Designing a minibinder against ribosomal protein bL12

The target is a protein from Protostomia containing the C-terminal domain of large ribosomal subunit protein bL12.

Target sequence: MPMMGGVPVGSTESATTAAEDQQQQPTKSSFTVKLVKFDAAKKVPLIKEIKLLVPEMNLVQAKKFVESAPGNVKVDISKDEAEDIKKTLEAAGATIEIE

Starting 64-residue binder: SKKELKEKFEKILEKYKDKLDEEEIDDVYDFMEELIAAYKEQNEEELIEMFKEYIEEIVEEKKQ

In silico complex, binder last:
Amino acid sequence: MPMMGGVPVGSTESATTAAEDQQQQPTKSSFTVKLVKFDAAKKVPLIKEIKLLVPEMNLVQAKKFVESAPGNVKVDISKDEAEDIKKTLEAAGATIEIE
Amino acid sequence: SKKELKEKFEKILEKYKDKLDEEEIDDVYDFMEELIAAYKEQNEEELIEMFKEYIEEIVEEKKQ
Repeated sequence: MPMMGGVPVGSTESATTAAEDQQQQPTKSSFTVKLVKFDAAKKVPLIKEIKLLVPEMNLVQAKKFVESAPGNVKVDISKDEAEDIKKTLEAAGATIEIE
Repeated sequence: SKKELKEKFEKILEKYKDKLDEEEIDDVYDFMEELIAAYKEQNEEELIEMFKEYIEEIVEEKKQ
């Protein structure tokens, strides 16, 4: 009956199909939005968006920031905020990295 | 039209040329061309306002 090499029917260690607790512990809670480069044809819309996101910049500073890419647009923000900013800036022709 | 927008920009710049050095004037012309390139996608009134603000910020930096 019981065989050393045989697995009894019906007692398959059934449990291991999809295990387990979700190792989705978010270990990172703050993110940085980095402007990597931009489309020169959409530079003006990009400058406008940067000025809206960073209200302490005036127009001269925002233009210099964009021209000096790569540079950090926002630091220490949530993932959701970073993704929203990325979408907005990509629509204005930017290449964005979230780190 | 782009031509009319450029003429409006040049009239604005003329009012400030005596307050700007050659390097600053070149910078303003560079920005002017960028704004003209945005003409089809941006509100003309906003472009004019951005141009005026840009020049005024350069002038203001010199006073500070």

The site is mostly helical. It includes the target's nonpolar Val44, Pro45, Leu59 and Val60, positive Lys43, Lys48, Lys51 and Lys63, and negative Glu67.

Every structure and binding outcome here comes from computation, not measurement. In each round, a script makes changes to the best design so far, called the parent.

Round 1. Q: Binder Glu34 forms a salt bridge with target Lys43, while binder Leu47 grazes target Val44. Does Glu34Lys + Leu47Tyr make a better binder?
A: No, it is predicted to be far poorer, and the parent stays. No reliable bound structure emerges. Repulsion from target Lys43 may contribute, as may tyrosine's bulk.

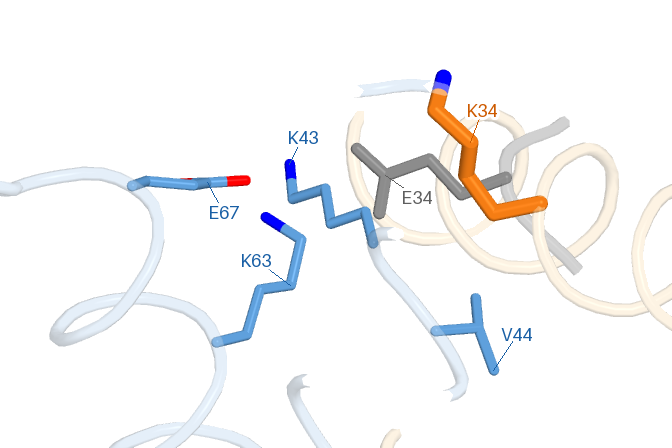
Glu34Lys is shown with target Lys43, Val44, Lys63 and Glu67, with the old side chain gray, the new orange and target residues blue. Only one of the repeated predictions is pictured each time, with dashes for its possible hydrogen bonds; only those that persist from model to model count as bonds in the text.

Round 2. Q: Binder Gln42, in a loop, touches target Pro45 and hydrogen-bonds to target Lys48; binder Glu61 has no lasting contact. Should Gln42Phe + Glu61Met go forward?
A: Yes, predicted binding improves, making this the parent. Phe42 lies against target Val44, Pro45 and Lys48, and Met61 reaches target Val60. Either or both may help by burying nonpolar surface.

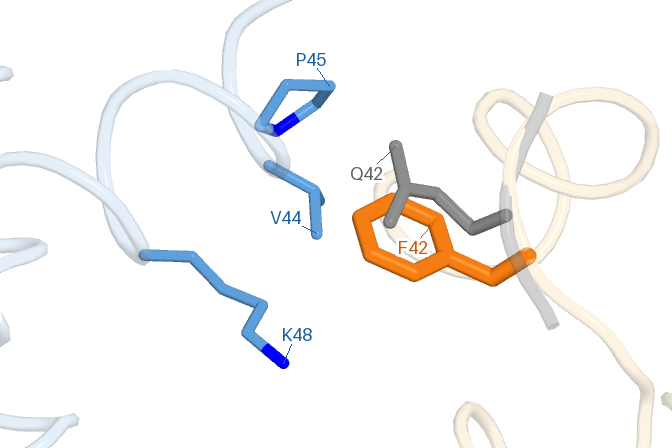
Gln42Phe is shown with target Val44, Pro45 and Lys48.

Round 3. Q: Binder Glu34 pairs with target Lys43. Binder Glu57 touches target Asn58 and Leu59 and hydrogen-bonds to the target backbone at Leu59 and Val60. Does Glu34Asp + Glu57Asp bind more tightly?
A: Yes, more tightly in the prediction, and it becomes the parent. Asp34 keeps the salt bridge, while Asp57 keeps only the Asn58 contact and Leu59 hydrogen bond. Binder Asp27 and Phe31 gain contacts with target Lys64 and Leu59 respectively, so the shorter acids may let the helices settle closer.

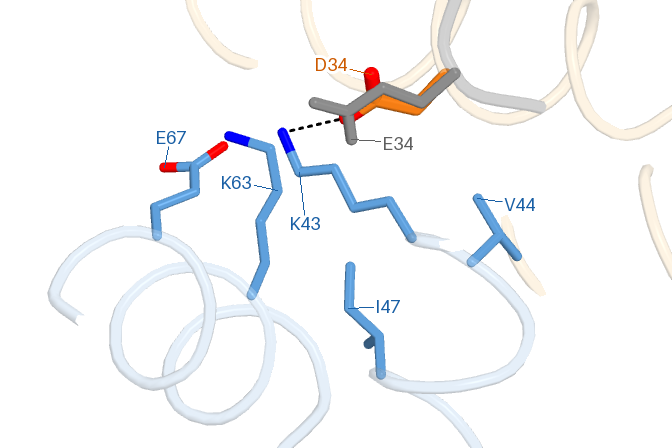
Glu34Asp is shown with target Lys43, Lys63 and Glu67.

Round 4. Q: On the binder's second helix, Phe31 rests against target Leu59 and Lys63, and Glu41 brushes target Pro45. Is Phe31Leu + Glu41Lys a better binder?
A: No, it is predicted to be much poorer and is dropped. Leu31 loses target Leu59, while Lys41 hydrogen-bonds to the backbone of target Ala41. Reduced packing and added positive charge near the target's lysines may outweigh that bond.

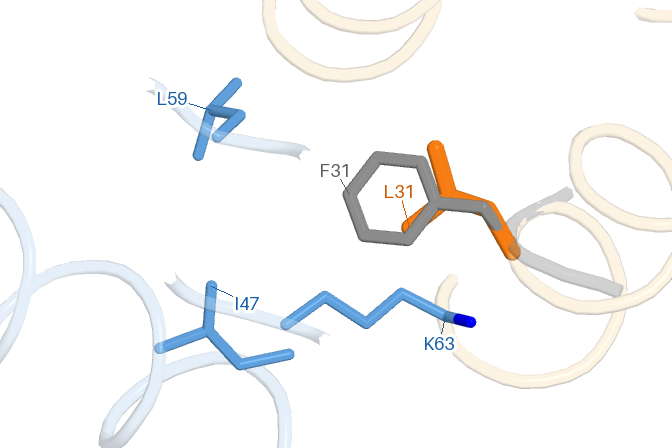
Phe31Leu is shown with target Ile47, Leu59 and Lys63.

Round 5. Q: Binder Phe42 covers target Val44, Pro45 and Lys48; binder Glu53 pairs with target Lys51 and touches target Leu59. Should Phe42Val + Glu53Val go forward?
A: No, it undermines predicted binding. Val42 reaches only target Pro45, and Val53 only target Leu59. Lost ring packing and the missing salt bridge are both plausible causes.

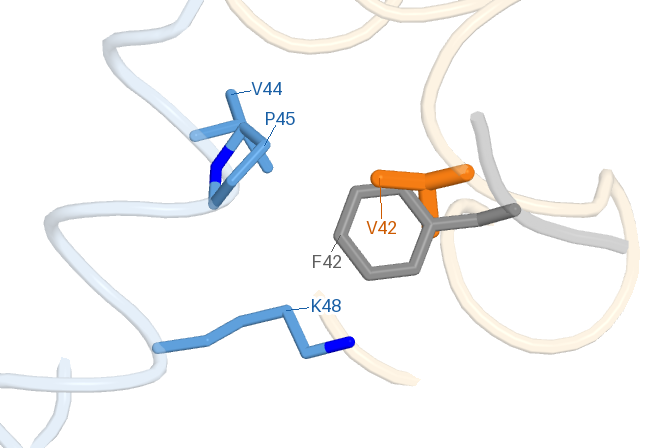
Phe42Val is shown with target Val44, Pro45 and Lys48.

Round 6. Q: Binder Phe42 covers that same patch, and binder Met61 touches target Val60. Does Phe42Val + Met61Ile bind more tightly?
A: No, far less tightly in the model, so the parent stays. Val42 again keeps only target Pro45, while Ile61 still meets target Val60. Valine is probably too small, and branched isoleucine may fit less well than flexible methionine.

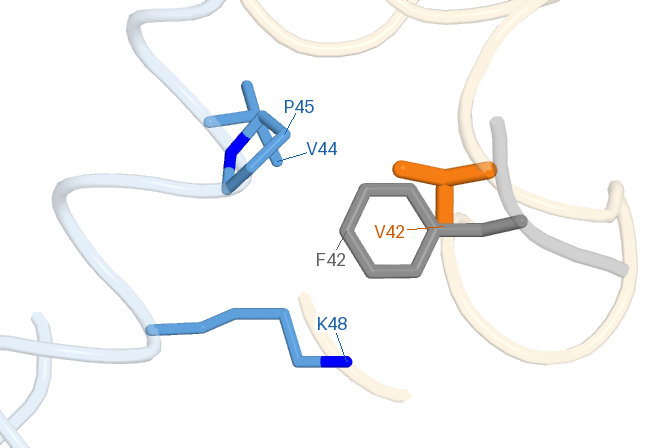
Phe42Val appears beside target Val44, Pro45 and Lys48.

Round 7. Q: On the binder's third helix, Glu53 pairs with target Lys51, and Tyr54 lies across target Leu59, Val60 and Lys63. Is Glu53Pro + Tyr54His a better binder?
A: No, it is predicted to be far poorer and is discarded. The binder docks differently, with Pro53 grazing target Lys48 and His54 against target Leu52. Proline may distort the helix, and histidine offers less nonpolar surface.

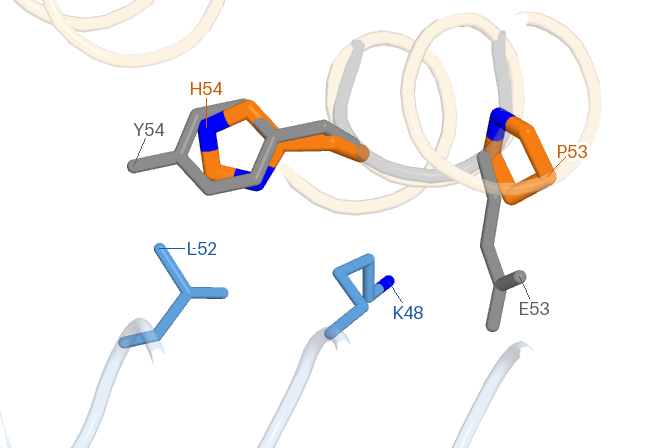
Glu53Pro + Tyr54His is shown with target Lys48 and Leu52, the old binder overlaid on the new pose.

Round 8. Q: Binder Tyr54 and Met61 both touch target Val60. Should Tyr54Lys + Met61Lys go into affinity maturation?
A: No, predicted binding falls sharply. The model cannot place the binder reliably. Two positive charges probably suit this nonpolar patch poorly, especially beside target Lys63.

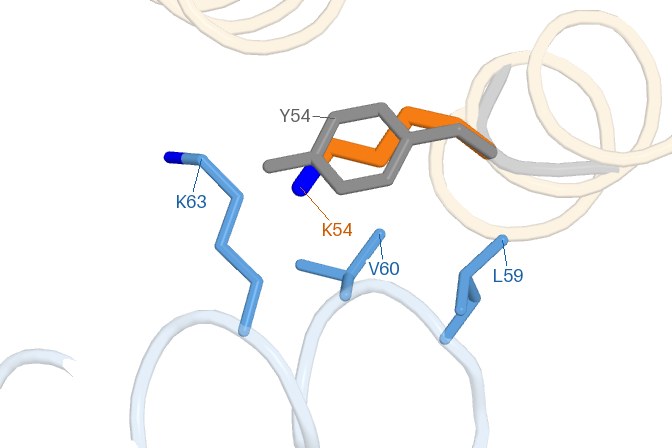
Tyr54Lys is overlaid on the parent's pose, with target Leu59, Val60 and Lys63.

Round 9. Q: Binder Asp27 pairs with target Lys63 and Lys64, and binder Tyr54 spans target Leu59, Val60 and Lys63. Does Asp27Ser + Tyr54Ile bind more tightly?
A: No, it is expected to bind far less tightly and is dropped. Ser27 makes no lasting contact, and Ile54 keeps only target Leu59 and Val60. Both positions release target Lys63, a likely cost.

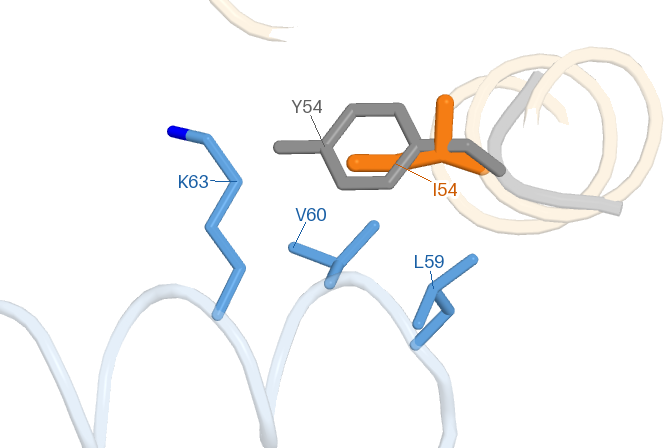
Tyr54Ile is shown with target Leu59, Val60 and Lys63.

Round 10. Q: Binder Phe31 and Tyr54 both contact target Leu59 and Lys63. Is Phe31Leu + Tyr54Phe a better binder?
A: No, it is computed to be much poorer, and the parent stays. Phe54 keeps tyrosine's contacts, but Leu31 loses target Leu59, and binder Asp27 loses target Lys63. The smaller side chain at 31 or the missing hydroxyl at 54 could be responsible.

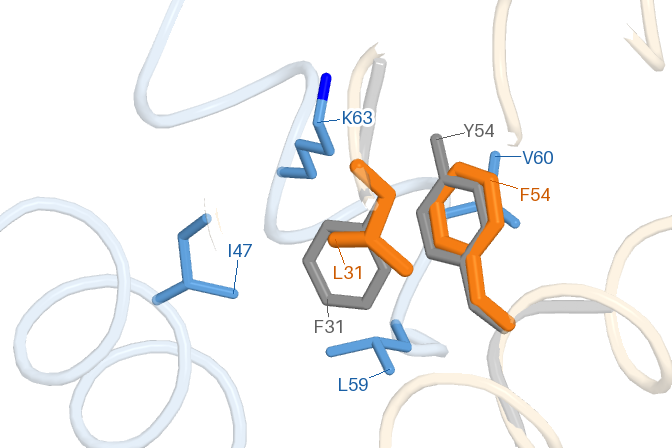
Phe31Leu + Tyr54Phe is shown with target Ile47, Leu59, Val60 and Lys63.

Round 11. Q: Binder Phe31 touches target Leu59 and Lys63; binder Asp34 pairs with target Lys43 but sits near target Glu67. Should Phe31Ile + Asp34Leu go forward?
A: It is optional, as predicted binding is about the same; the parent stays. Ile31 keeps only target Lys63, while Leu34 leans on target Lys43 and Lys63. New packing and relief from Glu67's repulsion may offset the lost contacts.

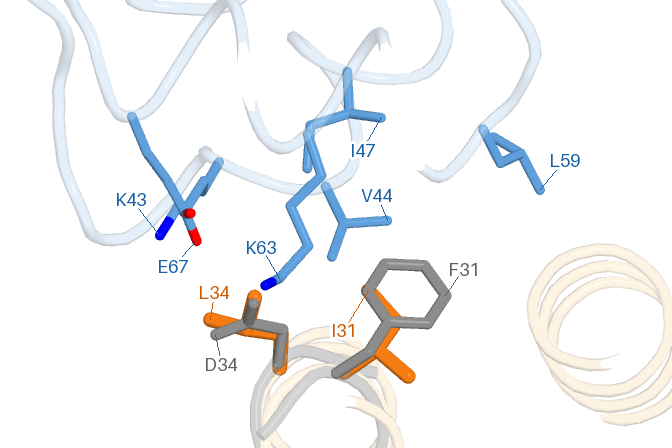
Phe31Ile + Asp34Leu is shown with target Lys43, Leu59, Lys63 and Glu67.

Round 12. Q: Binder Met50 touches target Val44 and Lys48, and binder Asp57 meets target Asn58 and the Leu59 backbone. Does Met50Leu + Asp57Glu bind more tightly?
A: No, less tightly in the prediction, so it is dropped. Leu50 loses target Val44, while Glu57 regains its original contacts. Losing Val44 may matter, as may undoing part of round 3.

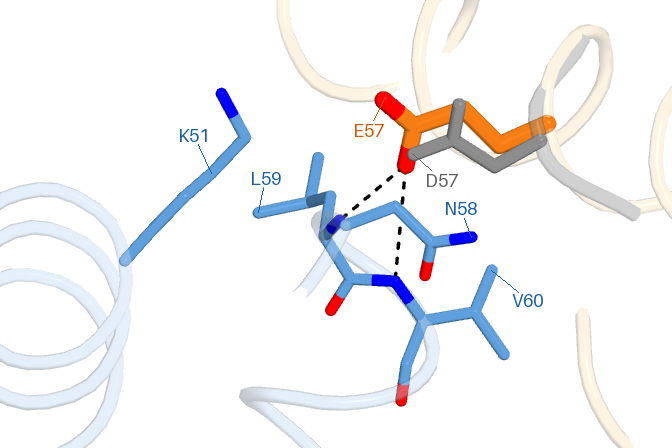
Asp57Glu is shown with target Lys51, Asn58, Leu59 and Val60.

Round 13. Q: Binder Leu20, in a loop, has no lasting target contact, whereas binder Tyr54 covers target Leu59, Val60 and Lys63. Is Leu20Met + Tyr54Ala a better binder?
A: No, it is predicted to be far poorer and is discarded. Met20 gains no contact, Ala54 reaches only target Leu59, and binder Met61 loses target Val60. Removing the ring probably unsettles the surrounding packing.

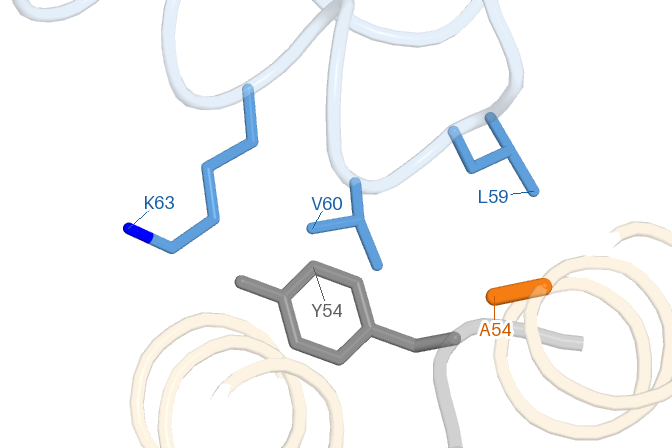
Tyr54Ala is shown with target Leu59, Val60 and Lys63.

Round 14. Q: Binder Glu46 has no stable target partner in the parent, and binder Tyr54 covers target Leu59, Val60 and Lys63. Should Glu46Lys + Tyr54Phe go forward?
A: No, it greatly undermines modelled binding. The binder shifts, placing Phe54 against target Val44 and Lys63, while Lys46 finds no partner. Charge reversal or hydroxyl loss may destabilize the earlier arrangement.

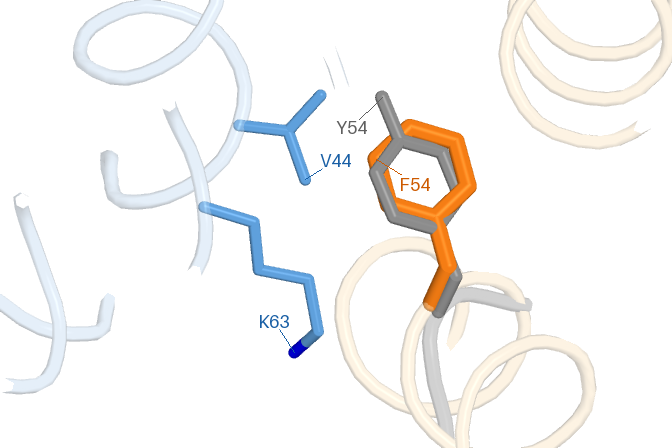
Tyr54Phe is shown with target Val44 and Lys63, the old binder overlaid on the new pose.

Round 15. Q: Binder Glu7, on the first helix, makes no lasting target contact, and binder Glu41 brushes target Pro45. Does Glu7Arg + Glu41Gln bind more tightly?
A: Yes, more tightly in the model, and it becomes the parent. Gln41 rests against target Pro45 and hydrogen-bonds to the backbone of target Ala41, as Lys41 does in round 4 but without the charge. That is the likelier explanation, since Arg7 gains no contact, though neither change is tested alone.

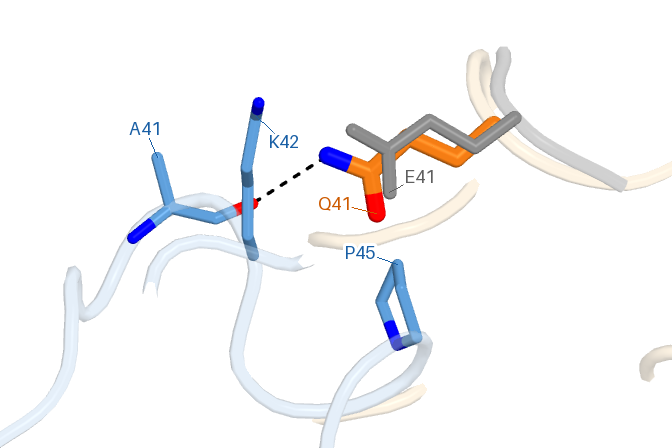
Glu41Gln is shown with target Ala41, Lys42 and Pro45.

Round 16. Q: Binder Met50 touches target Val44 and Lys48, and binder Tyr54 spans target Leu59, Val60 and Lys63. Is Met50Leu + Tyr54Phe a better binder?
A: No, it is predicted to be far poorer, and the parent stays. Leu50 trades target Val44 for Leu59. Phe54 keeps the ring contacts, but binder Asp27 loses target Lys63, as in round 10. The hydroxyl may help organize that salt bridge.

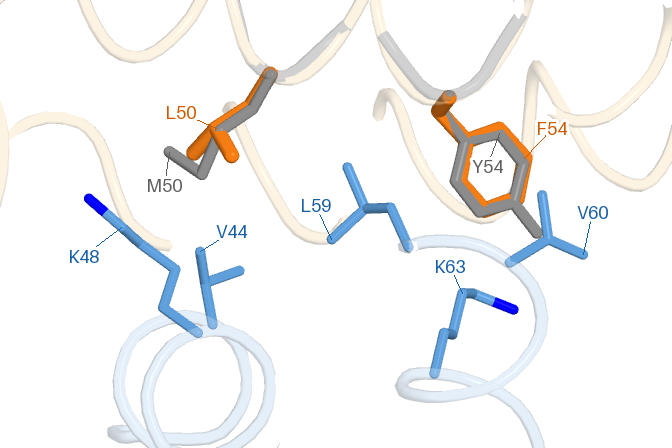
Met50Leu + Tyr54Phe is shown with target Val44, Lys48, Leu59, Val60 and Lys63.

The best design comes from round 15 and carries Glu7Arg + Glu34Asp + Glu41Gln + Gln42Phe + Glu57Asp + Glu61Met. It is predicted to bind far better than the start, with a confidently modelled interface.

Final sequence: SKKELKRKFEKILEKYKDKLDEEEIDDVYDFMEDLIAAYKQFNEEELIEMFKEYIEDIVEMKKQ

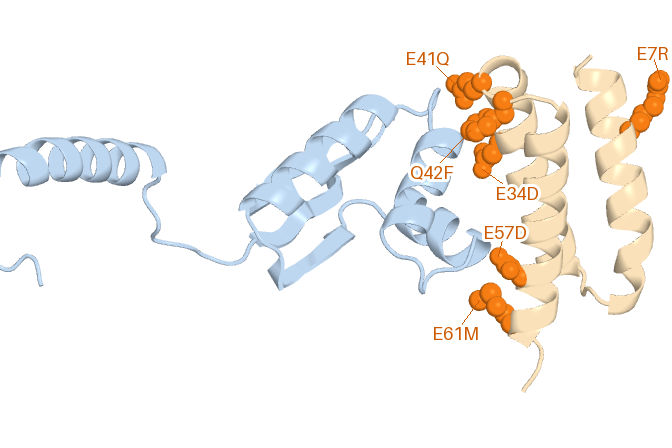
The final complex is shown with the target pale blue, the binder pale orange and changed side chains as orange spheres.

The predictions favor large side chains over two nonpolar patches. Binder Phe31, Tyr54 and Met61 cover the area around target Leu59 and Val60, while binder Phe42 and Met50, joined by Leu35 and Ala38, surround target Val44. Tyr54 has the strongest case: every replacement fares far worse, although each comes with a second change.

Around these patches, the favored binder has acids: Asp27 and Asp30 for target Lys63, Glu53 for target Lys51, and Asp34 for target Lys43, though Leu34 is tolerated alongside Ile31. Binder Gln41 and Asp57 supply hydrogen bonds to the target backbone. The predictions argue against shrinking binder Phe42, replacing Tyr54 even with phenylalanine, putting proline in the third helix, or adding lysines near this lysine-rich site.